Reading an antibody interface with a nucleoid-associated protein

The target is the nucleoid-associated protein HNQ40_000283 from Phycisphaeraceae, or possibly one domain of it. The site is largely helical, with neighbouring strands and a small glycine- and alanine-rich loop.

Target sequence: MFDQMKNLKQLAGLMGNAGEIKAKFEAMQAELENKTAEADAGAGAVRVTVNGHLRVVGVHIDPAMTTALVGSGTEADKGMVEELIASATNAAMAKAQLMIKDEMASVTGGLNLPGMDQLMGG

The binder is an antibody Fv, numbered sequentially along each chain rather than by an antibody scheme.

Starting design: VH: QVQLVQSGAEVKKPGASVKVSCKASGYTLLFEYIHWVRQAPGQGLEWIGEFTAFNGEANYNEKFKSKATMTVDTSTNTAYMELSSLRSEDTAVYYCASTYYDASGDPSSYWGQGTLVTVSS VL: DIQMTQSPSSLSASVGDRVTITCSASSSNYDFYWYQQKPGKAPKLLIYDVSRLASGVPSRFSGSGSGTDYTFTISSLQPEDIATYYCQQYLNSRWTFGQGTKVEIK

Here is the predicted structure of the unmutated complex.
């Protein structure tokens, strides 16, 4: 009789703990939408902002760049701007992934959960 | 193949000025910050400032704002730093440094070999 | 004003030891770097963006950050790792270096 109650108490504790962890992950995912990371390329010529859902939420191009493209931009000048945009975007994405990894580590409190490495990108 | 090559060592008297060059090859300085860093004998790294030729923006460490002048000649792809009113405390190795970003957004850090500036009476 | 405190200022360890160096910054961001400098040489980038390994750098080197505290680790010290190590943060259009940590093998 006491062994059955002990086993049920252990099972209930495990299920409650899993529900609490799930709720914390859902809250974290909601907060990540409003957290951002930034990177630039070309010494500030292009700056990209990405949120914790890996969405680009802003692109800033220095006016000197946009003036050159409108005025007398060549195919090579266009290619350079496109490369800077790609560079800044990929750098911002990489920083956002670090930010997401940090948030997930904070929520888990150091627990080793199945699939955690896949969720954090490695 | 990316390289920063600096001008040779200089010996100067107090009150003189010096201009250190830093020639970049394998990439253009037009869209990259060039940074200047000094290291006095037996001491740590001290940032002087950054410059970009793209829009002429210069950001100086306040300590060096009246001592250092940074420029870039894009036609020769060469950065310069001029130090004025030299004092014995300005004896140091001076480095130029630059960051090159590839299309994947990964930075590569490049440093010149250093230029020793000795200020002695 | 960005301030950076690196510790320890020096350490001595045996080949194979785990070595840990810390930097405390006054503000946190992800533009945080670790450099190795051997005598008479320019600094060499080891770690960028807090924890990312630069190209060609051995995997025994690693970096991490928690809040404004940043950690650099050599998992198994090798004879060629004798150098001075610097943290550096890029924030508010300025580079700020730590004071440096001289690592020696006993």
């Amino acid at each position: 009789m006491f062994d059955q109650m002990k086993n049920l108490k252990q099972l209930a504790g495990l299920m409650g703990n899993a529900g609490e962890i799930k709720a914390k992950f859902e809250a974290m995912q909601a907060e990540l939408e409003n957290k951002t990371a930034e990177a630039d390329a070309g010494a500030g010529a292009v700056r990209v902002t990405v949120n914790g859902h890996l969405r680009v939420v802003g692109v800033h191009i220095d006016p000197a760049m946009t003036t050159a493209l409108v005025g007398s931009g060549t195919e090579a000048d266009k290619g350079m701007v496109e490369e800077l945009i790609a560079s800044a975007t990929n750098a911002a994405m990489a920083k956002a992934q670090l930010m997401i990894k940090d948030e997930m580590a904070s929520v888990t409190g150091g627990l080793n959960l199945p699939g955690m490495d896949q969720l954090m990108g490695g | 193949q990316v390289q920063l090559v600096q001008s040779g060592a200089e010996v100067k008297k107090p009150g003189a000025s010096v201009k250190v060059s830093c020639k970049a090859s394998g990439y253009t300085l037009l869209f990259e910050y060039i940074h200047w860093v000094r290291q006095a004998p037996g001491q740590g790294l001290e940032w002087i400032g950054e410059f970009t030729a793209f829009n002429g923006e210069a950001n100086y460490n306040e300590k060096f704002k009246s001592k250092a002048t940074m420029t870039v000649d894009t036609s020769t792809n060469t950065a310069y730093m001029e130090l004025s009113s030299l004092r014995s405390e300005d004896t140091a190795v001076y480095y130029c440094a630059s960051t090159y970003y590839d299309a994947s957004g990964d930075p590569s850090s490049y440093w010149g070999q250093g230029t020793l500036v000795t200020v002695s009476s | 004003d960005i301030q950076m405190t690196q510790s320890p200022s020096s350490l001595s360890a045996s080949v194979g030891d785990r070595v840990t160096i810390t930097c405390s910054a006054s503000s946190s961001n992800y533009d945080f770097y670790w450099y190795q400098q051997k005598p008479g040489k320019a600094p060499k980038l080891l770690i960028y963006d807090v924890s990312r390994l630069a190209s060609g750098v051995p995997s025994r080197f690693s970096g991490s950050g928690s809040g404004t505290d940043y950690t650099f680790t050599i998992s198994s010290l090798q004879p060629e790792d004798i150098a001075t190590y610097y943290c550096q943060q890029y924030l508010n259009s300025r580079w700020t270096f730590g004071q440096g940590t001289k690592v020696e093998i006993k």

All structures and binding changes here are computed, and none has been checked by measurement. Each variant is built on the best design so far, called the baseline, and compared with it.

Think of light R52F as a neutral swap for predicted binding. In CDR-L2, Arg52 only grazes target Ala94, whereas Phe52 rests against target Leu98. That hydrophobic pairing may be offset by light Tyr30 losing its packing on target Lys95. The starting design remains the baseline.

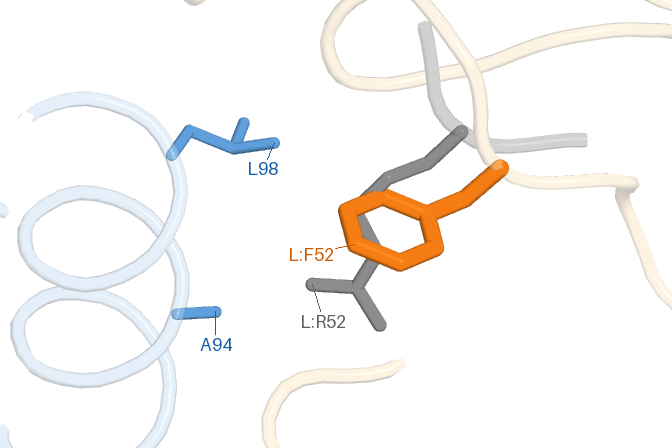
Light R52F near target Ala94 and Leu98, with the old side chain gray, the new one orange and target residues blue. These views use one predicted model apiece and draw its polar contacts as dashes; a bond that most other predictions lack is treated as absent in the text.

Set against the baseline, heavy F31S + light Y30V has inferior predicted binding. In CDR-H1, Phe31 had covered target Gly42, Met65, Met80 and Leu84. In CDR-L1, Tyr30 had lain along target Lys95, Leu98, Met99 and Asp102, hydrogen bonding to the last. The variant cannot be placed reliably, so its contacts are unknown, but such small side chains probably cannot cover what the rings did.

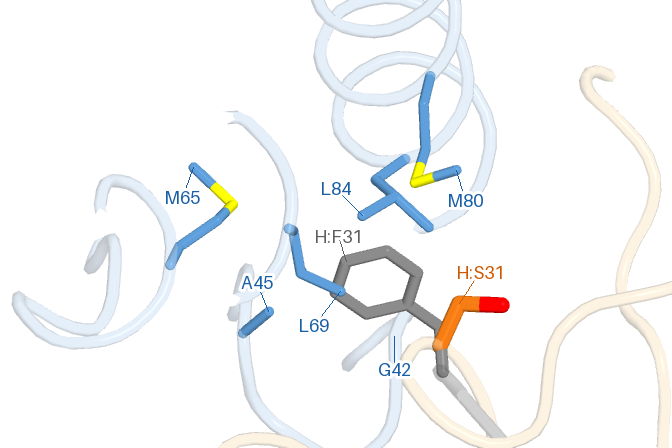
Heavy F31S with target Gly42, Ala45, Met65, Leu69, Met80 and Leu84.

Relative to the baseline, heavy Y101W + light Y30V is predicted to bind far worse. Tyr101, in CDR-H3, had only brushed target Ser87, and again no trustworthy pose emerges. The recurring loss of light Tyr30 makes it a suspect, though the bulky tryptophan may add trouble of its own.

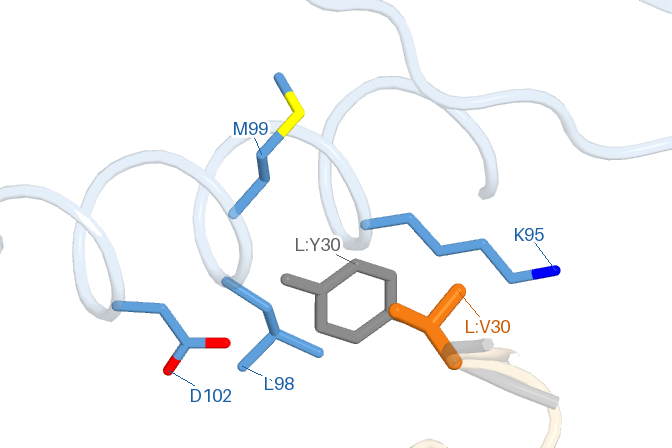
Light Y30V, overlaid on the earlier design's pose, with target Lys95, Leu98, Met99 and Asp102.

With heavy E32M installed, the Fv is expected to be a far superior binder. Both Glu32 and Met32 merely skim target Ala43, so the effect looks indirect. Next door, heavy Tyr33 now packs against and hydrogen bonds to target Asp40, and heavy Phe31 reaches target Ala45. Phe31 gives up a backbone hydrogen bond to Ala43, and light Tyr30 its packing on target Lys95. Removing the charge may let CDR-H1 settle better near an acidic part of the target. This variant becomes the baseline.

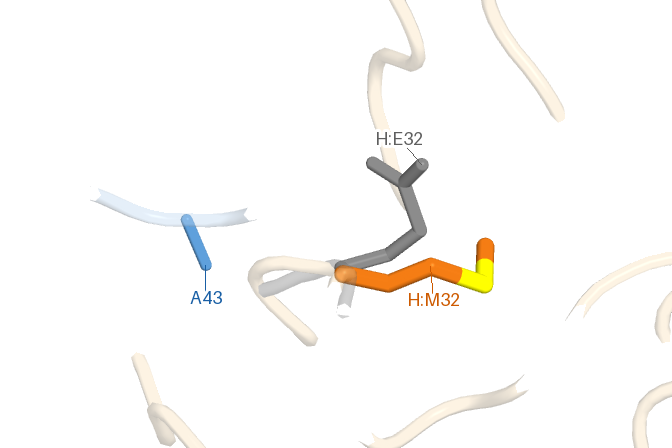
Heavy E32M beside target Ala43.

Think of light Y30F + D31S as a predicted downgrade. Phe30 stays on target Met99 and Asp102, but leaves Leu98 and has no hydroxyl to offer Asp102. Ser31 makes only a hydrogen bond to target Lys95, where Asp31 made a salt bridge. Either loss could matter.

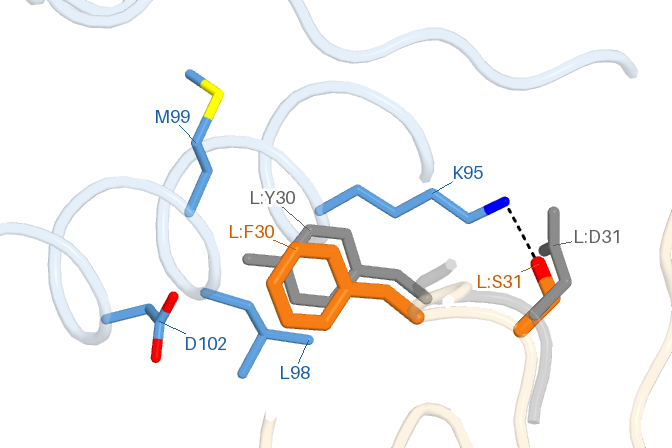
Light Y30F + D31S with target Lys95, Leu98, Met99 and Asp102.

Compared with the baseline, light Y30D shows far inferior computed binding. No dependable pose is found, but this lone swap shows that the position matters. Aspartate probably suits it poorly, offering little surface to target Leu98 and Met99 and bringing a like charge toward target Asp102.

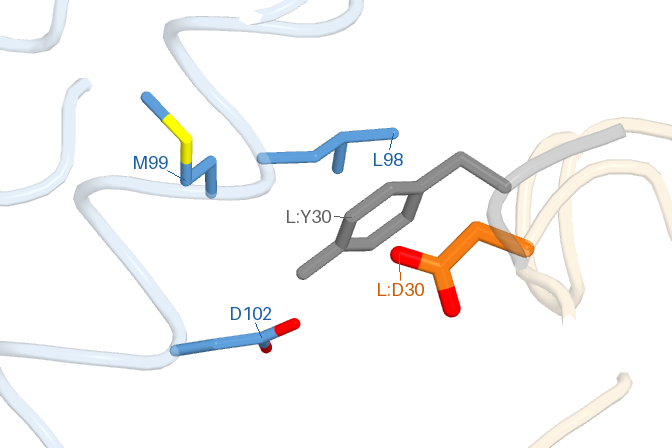
Light Y30D with target Leu98, Met99 and Asp102.

Relative to the baseline, light Y30F + D31E is predicted to bind worse. Glu31 preserves the salt bridge to target Lys95 and packs against it, while Phe30 retains the packing on target Leu98, Met99 and Asp102. The visible loss is the hydrogen bond to Asp102. This suggests that the tyrosine hydroxyl matters, although the longer Glu31 could carry a cost too.

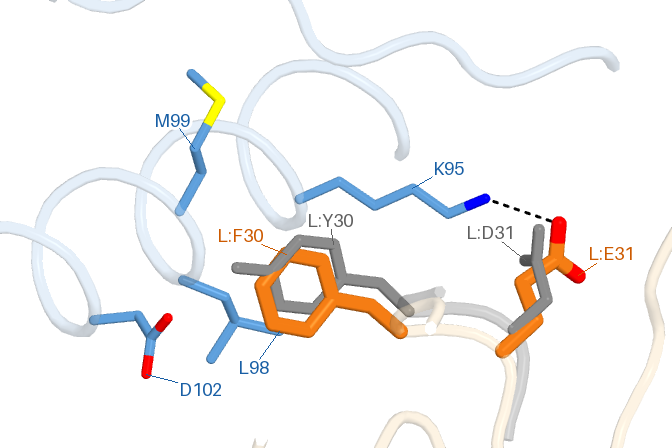
Light Y30F + D31E with target Lys95, Leu98, Met99 and Asp102.

With heavy A103V installed, the model gives an equivalent binder. This CDR-H3 residue hydrogen bonds through its backbone to target Ser87 and Asn90, which valine does as well as alanine. Its added packing on target Glu83 apparently counts for little, and the baseline stands.

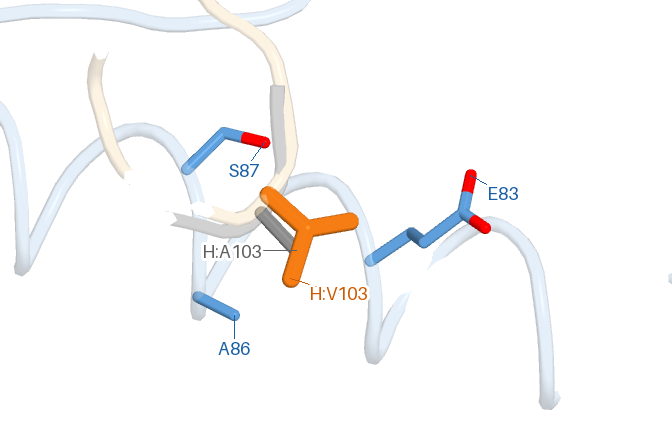
Heavy A103V with target Glu83, Ala86 and Ser87.

Think of heavy F31Y as neutral for predicted binding. The ring still covers target Gly42, Met65, Met80 and Leu84, though it leaves Ala45, and heavy Ala103 loses its bond to target Ser87. The hydroxyl finds no partner in this nonpolar patch, and the swap is not kept.

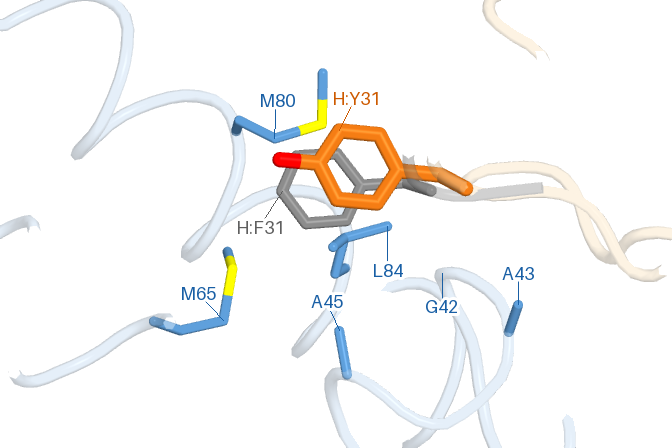
Heavy F31Y with target Gly42, Ala43, Ala45, Met65, Met80 and Leu84.

Set against the baseline, heavy Y101F + light S51H has inferior modelled binding. Phe101 keeps the backbone hydrogen bond to target Ser87 but loses the packing Tyr101 now has on Ala91, and heavy Ala103 again releases Ser87. His51 packs on target Leu98, which Ser51 hardly reached, and heavy Phe54 gains target Ala43 and Gly44. The CDR-H3 losses may outweigh these gains, but neither swap is isolated.

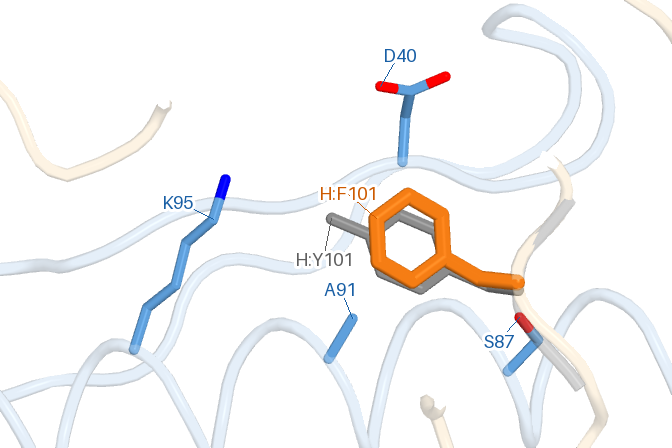
Heavy Y101F with target Asp40, Ser87, Ala91 and Lys95.

Relative to the baseline, heavy Y101R + heavy A103V + light R52F is predicted to bind better. Arg101 keeps the packing on target Ala91 and hydrogen bonds to the backbone of target Asp40, despite lying near the like-charged Lys95. Val103 meets target Glu83 and holds Asn90, and Phe52 lies on target Leu98, while the backbone bonds from positions 101 and 103 to Ser87 lapse. The valine and phenylalanine were each neutral alone, which hints at the arginine or at a combined effect. All three enter the baseline.

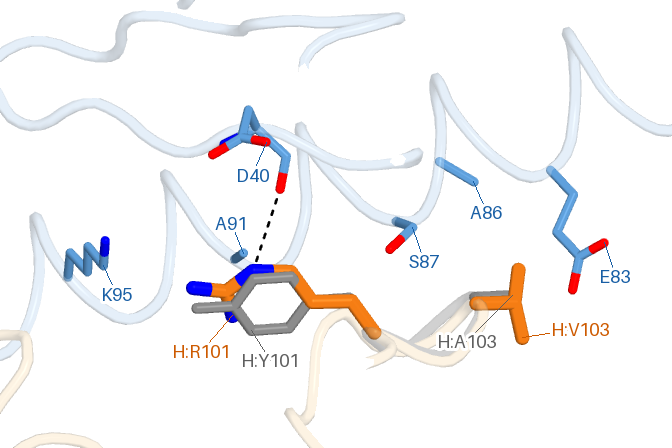
Heavy Y101R + A103V with target Asp40, Glu83, Ala86, Ser87, Ala91 and Lys95.

With heavy F31L + S104T installed, the Fv is expected to be an equivalent binder. Leu31 keeps target Gly42, Met80 and Leu84, trades Ala45 and Met65 for Leu69, and makes a backbone hydrogen bond to Ala43. Thr104, like Ser104, scarcely reaches target Asn90. The nonpolar patch seems not to insist on a ring, but the baseline is unchanged.

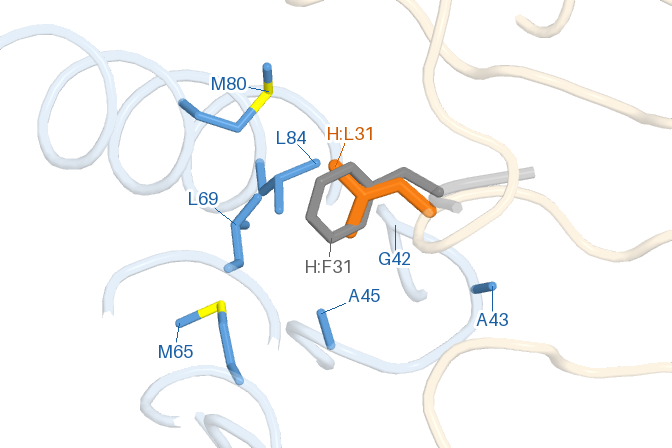
Heavy F31L with target Gly42, Ala43, Ala45, Met65, Leu69, Met80 and Leu84.

Think of heavy M32Y + Y33F as a downgrade in predicted binding. Position 32 still only skims target Ala43. Phe33 keeps Ala43 but loses both the packing and the hydrogen bond with target Asp40, and heavy Arg101 lets go of that residue too. The missing hydroxyl is a plausible cause, though Tyr32 may also disturb the loop.

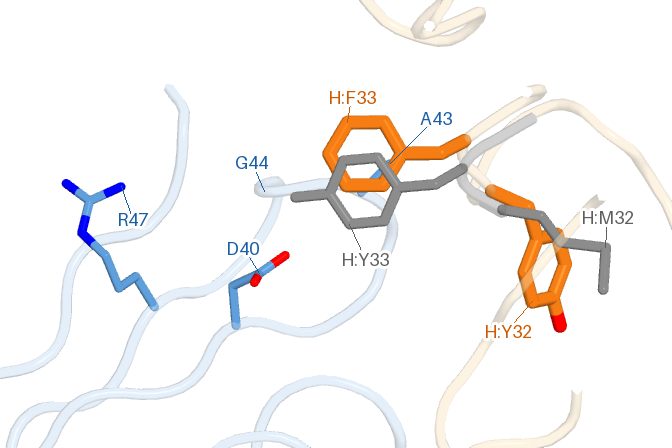
Heavy M32Y + Y33F with target Asp40, Ala43, Gly44 and Arg47.

Compared with the baseline, heavy F31L + heavy S104T + light F52I is indistinguishable in computed binding. Leu31 now covers target Gly42, Leu69 and Met80, Thr104 stays marginal, and Ile52 loses the hold Phe52 had on target Leu98. That light-chain contact therefore looks dispensable. None of these swaps is kept.

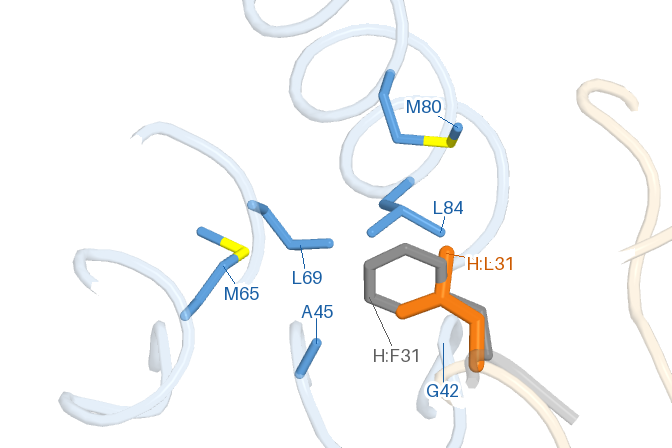
Heavy F31L with target Gly42, Ala45, Met65, Leu69, Met80 and Leu84.

Relative to the baseline, heavy Y27R + P107Y is predicted to bind better. Tyr27 only brushed target Met80 and Leu84, Arg27 makes no lasting contact, and neither does Pro107 or Tyr107. Heavy Arg101 even loses its bond to the target Asp40 backbone. The contacts do not explain this result, and an effect on loop shape is only a guess. Both swaps join the baseline.

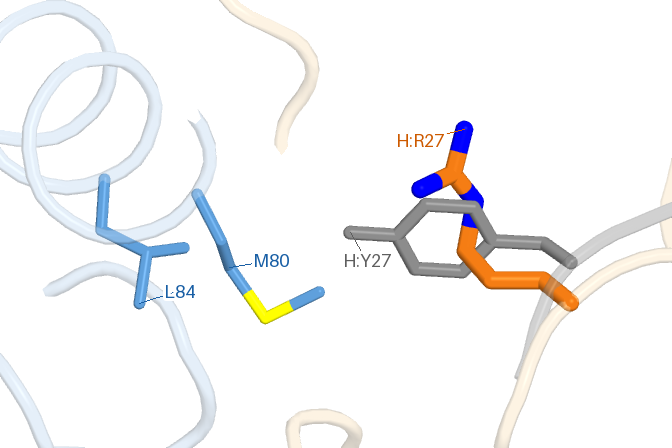
Heavy Y27R with target Met80 and Leu84.

With light D49A installed, the model gives an equivalent binder. Asp49, in CDR-L2, sits at the fringe of target Lys95 and Leu98, and Ala49 just grazes Leu98. Heavy Arg101 regains its bond to target Asp40, so neither that bond nor the Asp49 charge seems decisive. The baseline stands.

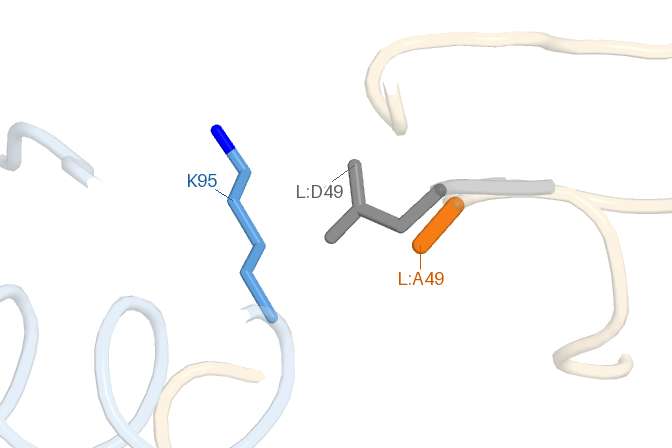
Light D49A near target Lys95.

Think of heavy F31L + light D31Q + light D49W as a large predicted downgrade. Leu31 touches only target Gly42 and Met80, and Gln31 packs on target Lys95 without the salt bridge. Trp49 spreads over target Ala39, Ala91 and Lys95. Heavy Phe54 leaves target Gly44 and light Tyr30 leaves Lys95, while heavy Arg101 moves from Lys95 to bond with Asp40. Since leucine was tolerated earlier, suspicion falls on the lost charge pair or on crowding by tryptophan.

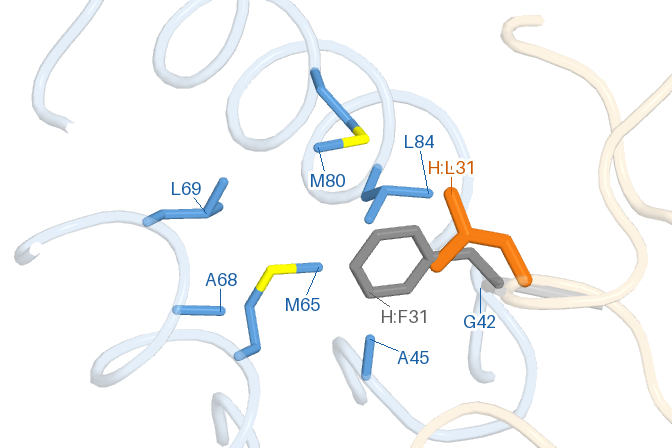
Heavy F31L with target Gly42, Ala45, Met65, Ala68, Leu69, Met80 and Leu84.

The best design overall carries heavy Y27R + E32M + Y101R + A103V + P107Y and light R52F. It is predicted to bind far better than the start, with a confidently modelled interface.

Final design: VH: QVQLVQSGAEVKKPGASVKVSCKASGRTLLFMYIHWVRQAPGQGLEWIGEFTAFNGEANYNEKFKSKATMTVDTSTNTAYMELSSLRSEDTAVYYCASTYRDVSGDYSSYWGQGTLVTVSS VL: DIQMTQSPSSLSASVGDRVTITCSASSSNYDFYWYQQKPGKAPKLLIYDVSFLASGVPSRFSGSGSGTDYTFTISSLQPEDIATYYCQQYLNSRWTFGQGTKVEIK

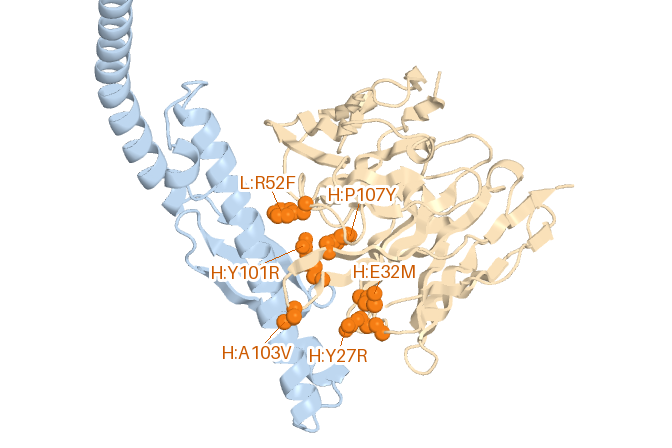
The whole final complex, with the target pale blue, the binder pale orange and side chains that differ from the start as orange spheres.

The predictions favor a sizeable hydrophobic side chain at heavy 31, facing the target's Met65, Leu69, Met80 and Leu84. Phenylalanine serves, as do tyrosine and, in some settings, leucine. Heavy Phe54, never varied, covers the target surface around Ala45 and Met65. Tyrosine is favored at light 30 and, less certainly, at heavy 33, where the rings pack and the hydroxyls reach target Asp102 and Asp40 respectively. Light Asp31 supplies a negative partner for target Lys95, and the CDR-H3 backbone holds target Ser87 and Asn90.

Methionine is strongly favored over glutamate at heavy 32, while heavy Arg101, Arg27 and Tyr107 are supported only in combination with other swaps. The predictions argue against small or acidic residues at light 30, against removing either tyrosine hydroxyl, and against neutralizing light 31, though most of those changes were tried alongside others. Extra packing at the rim, as from light 52 or heavy 103, earns little by itself.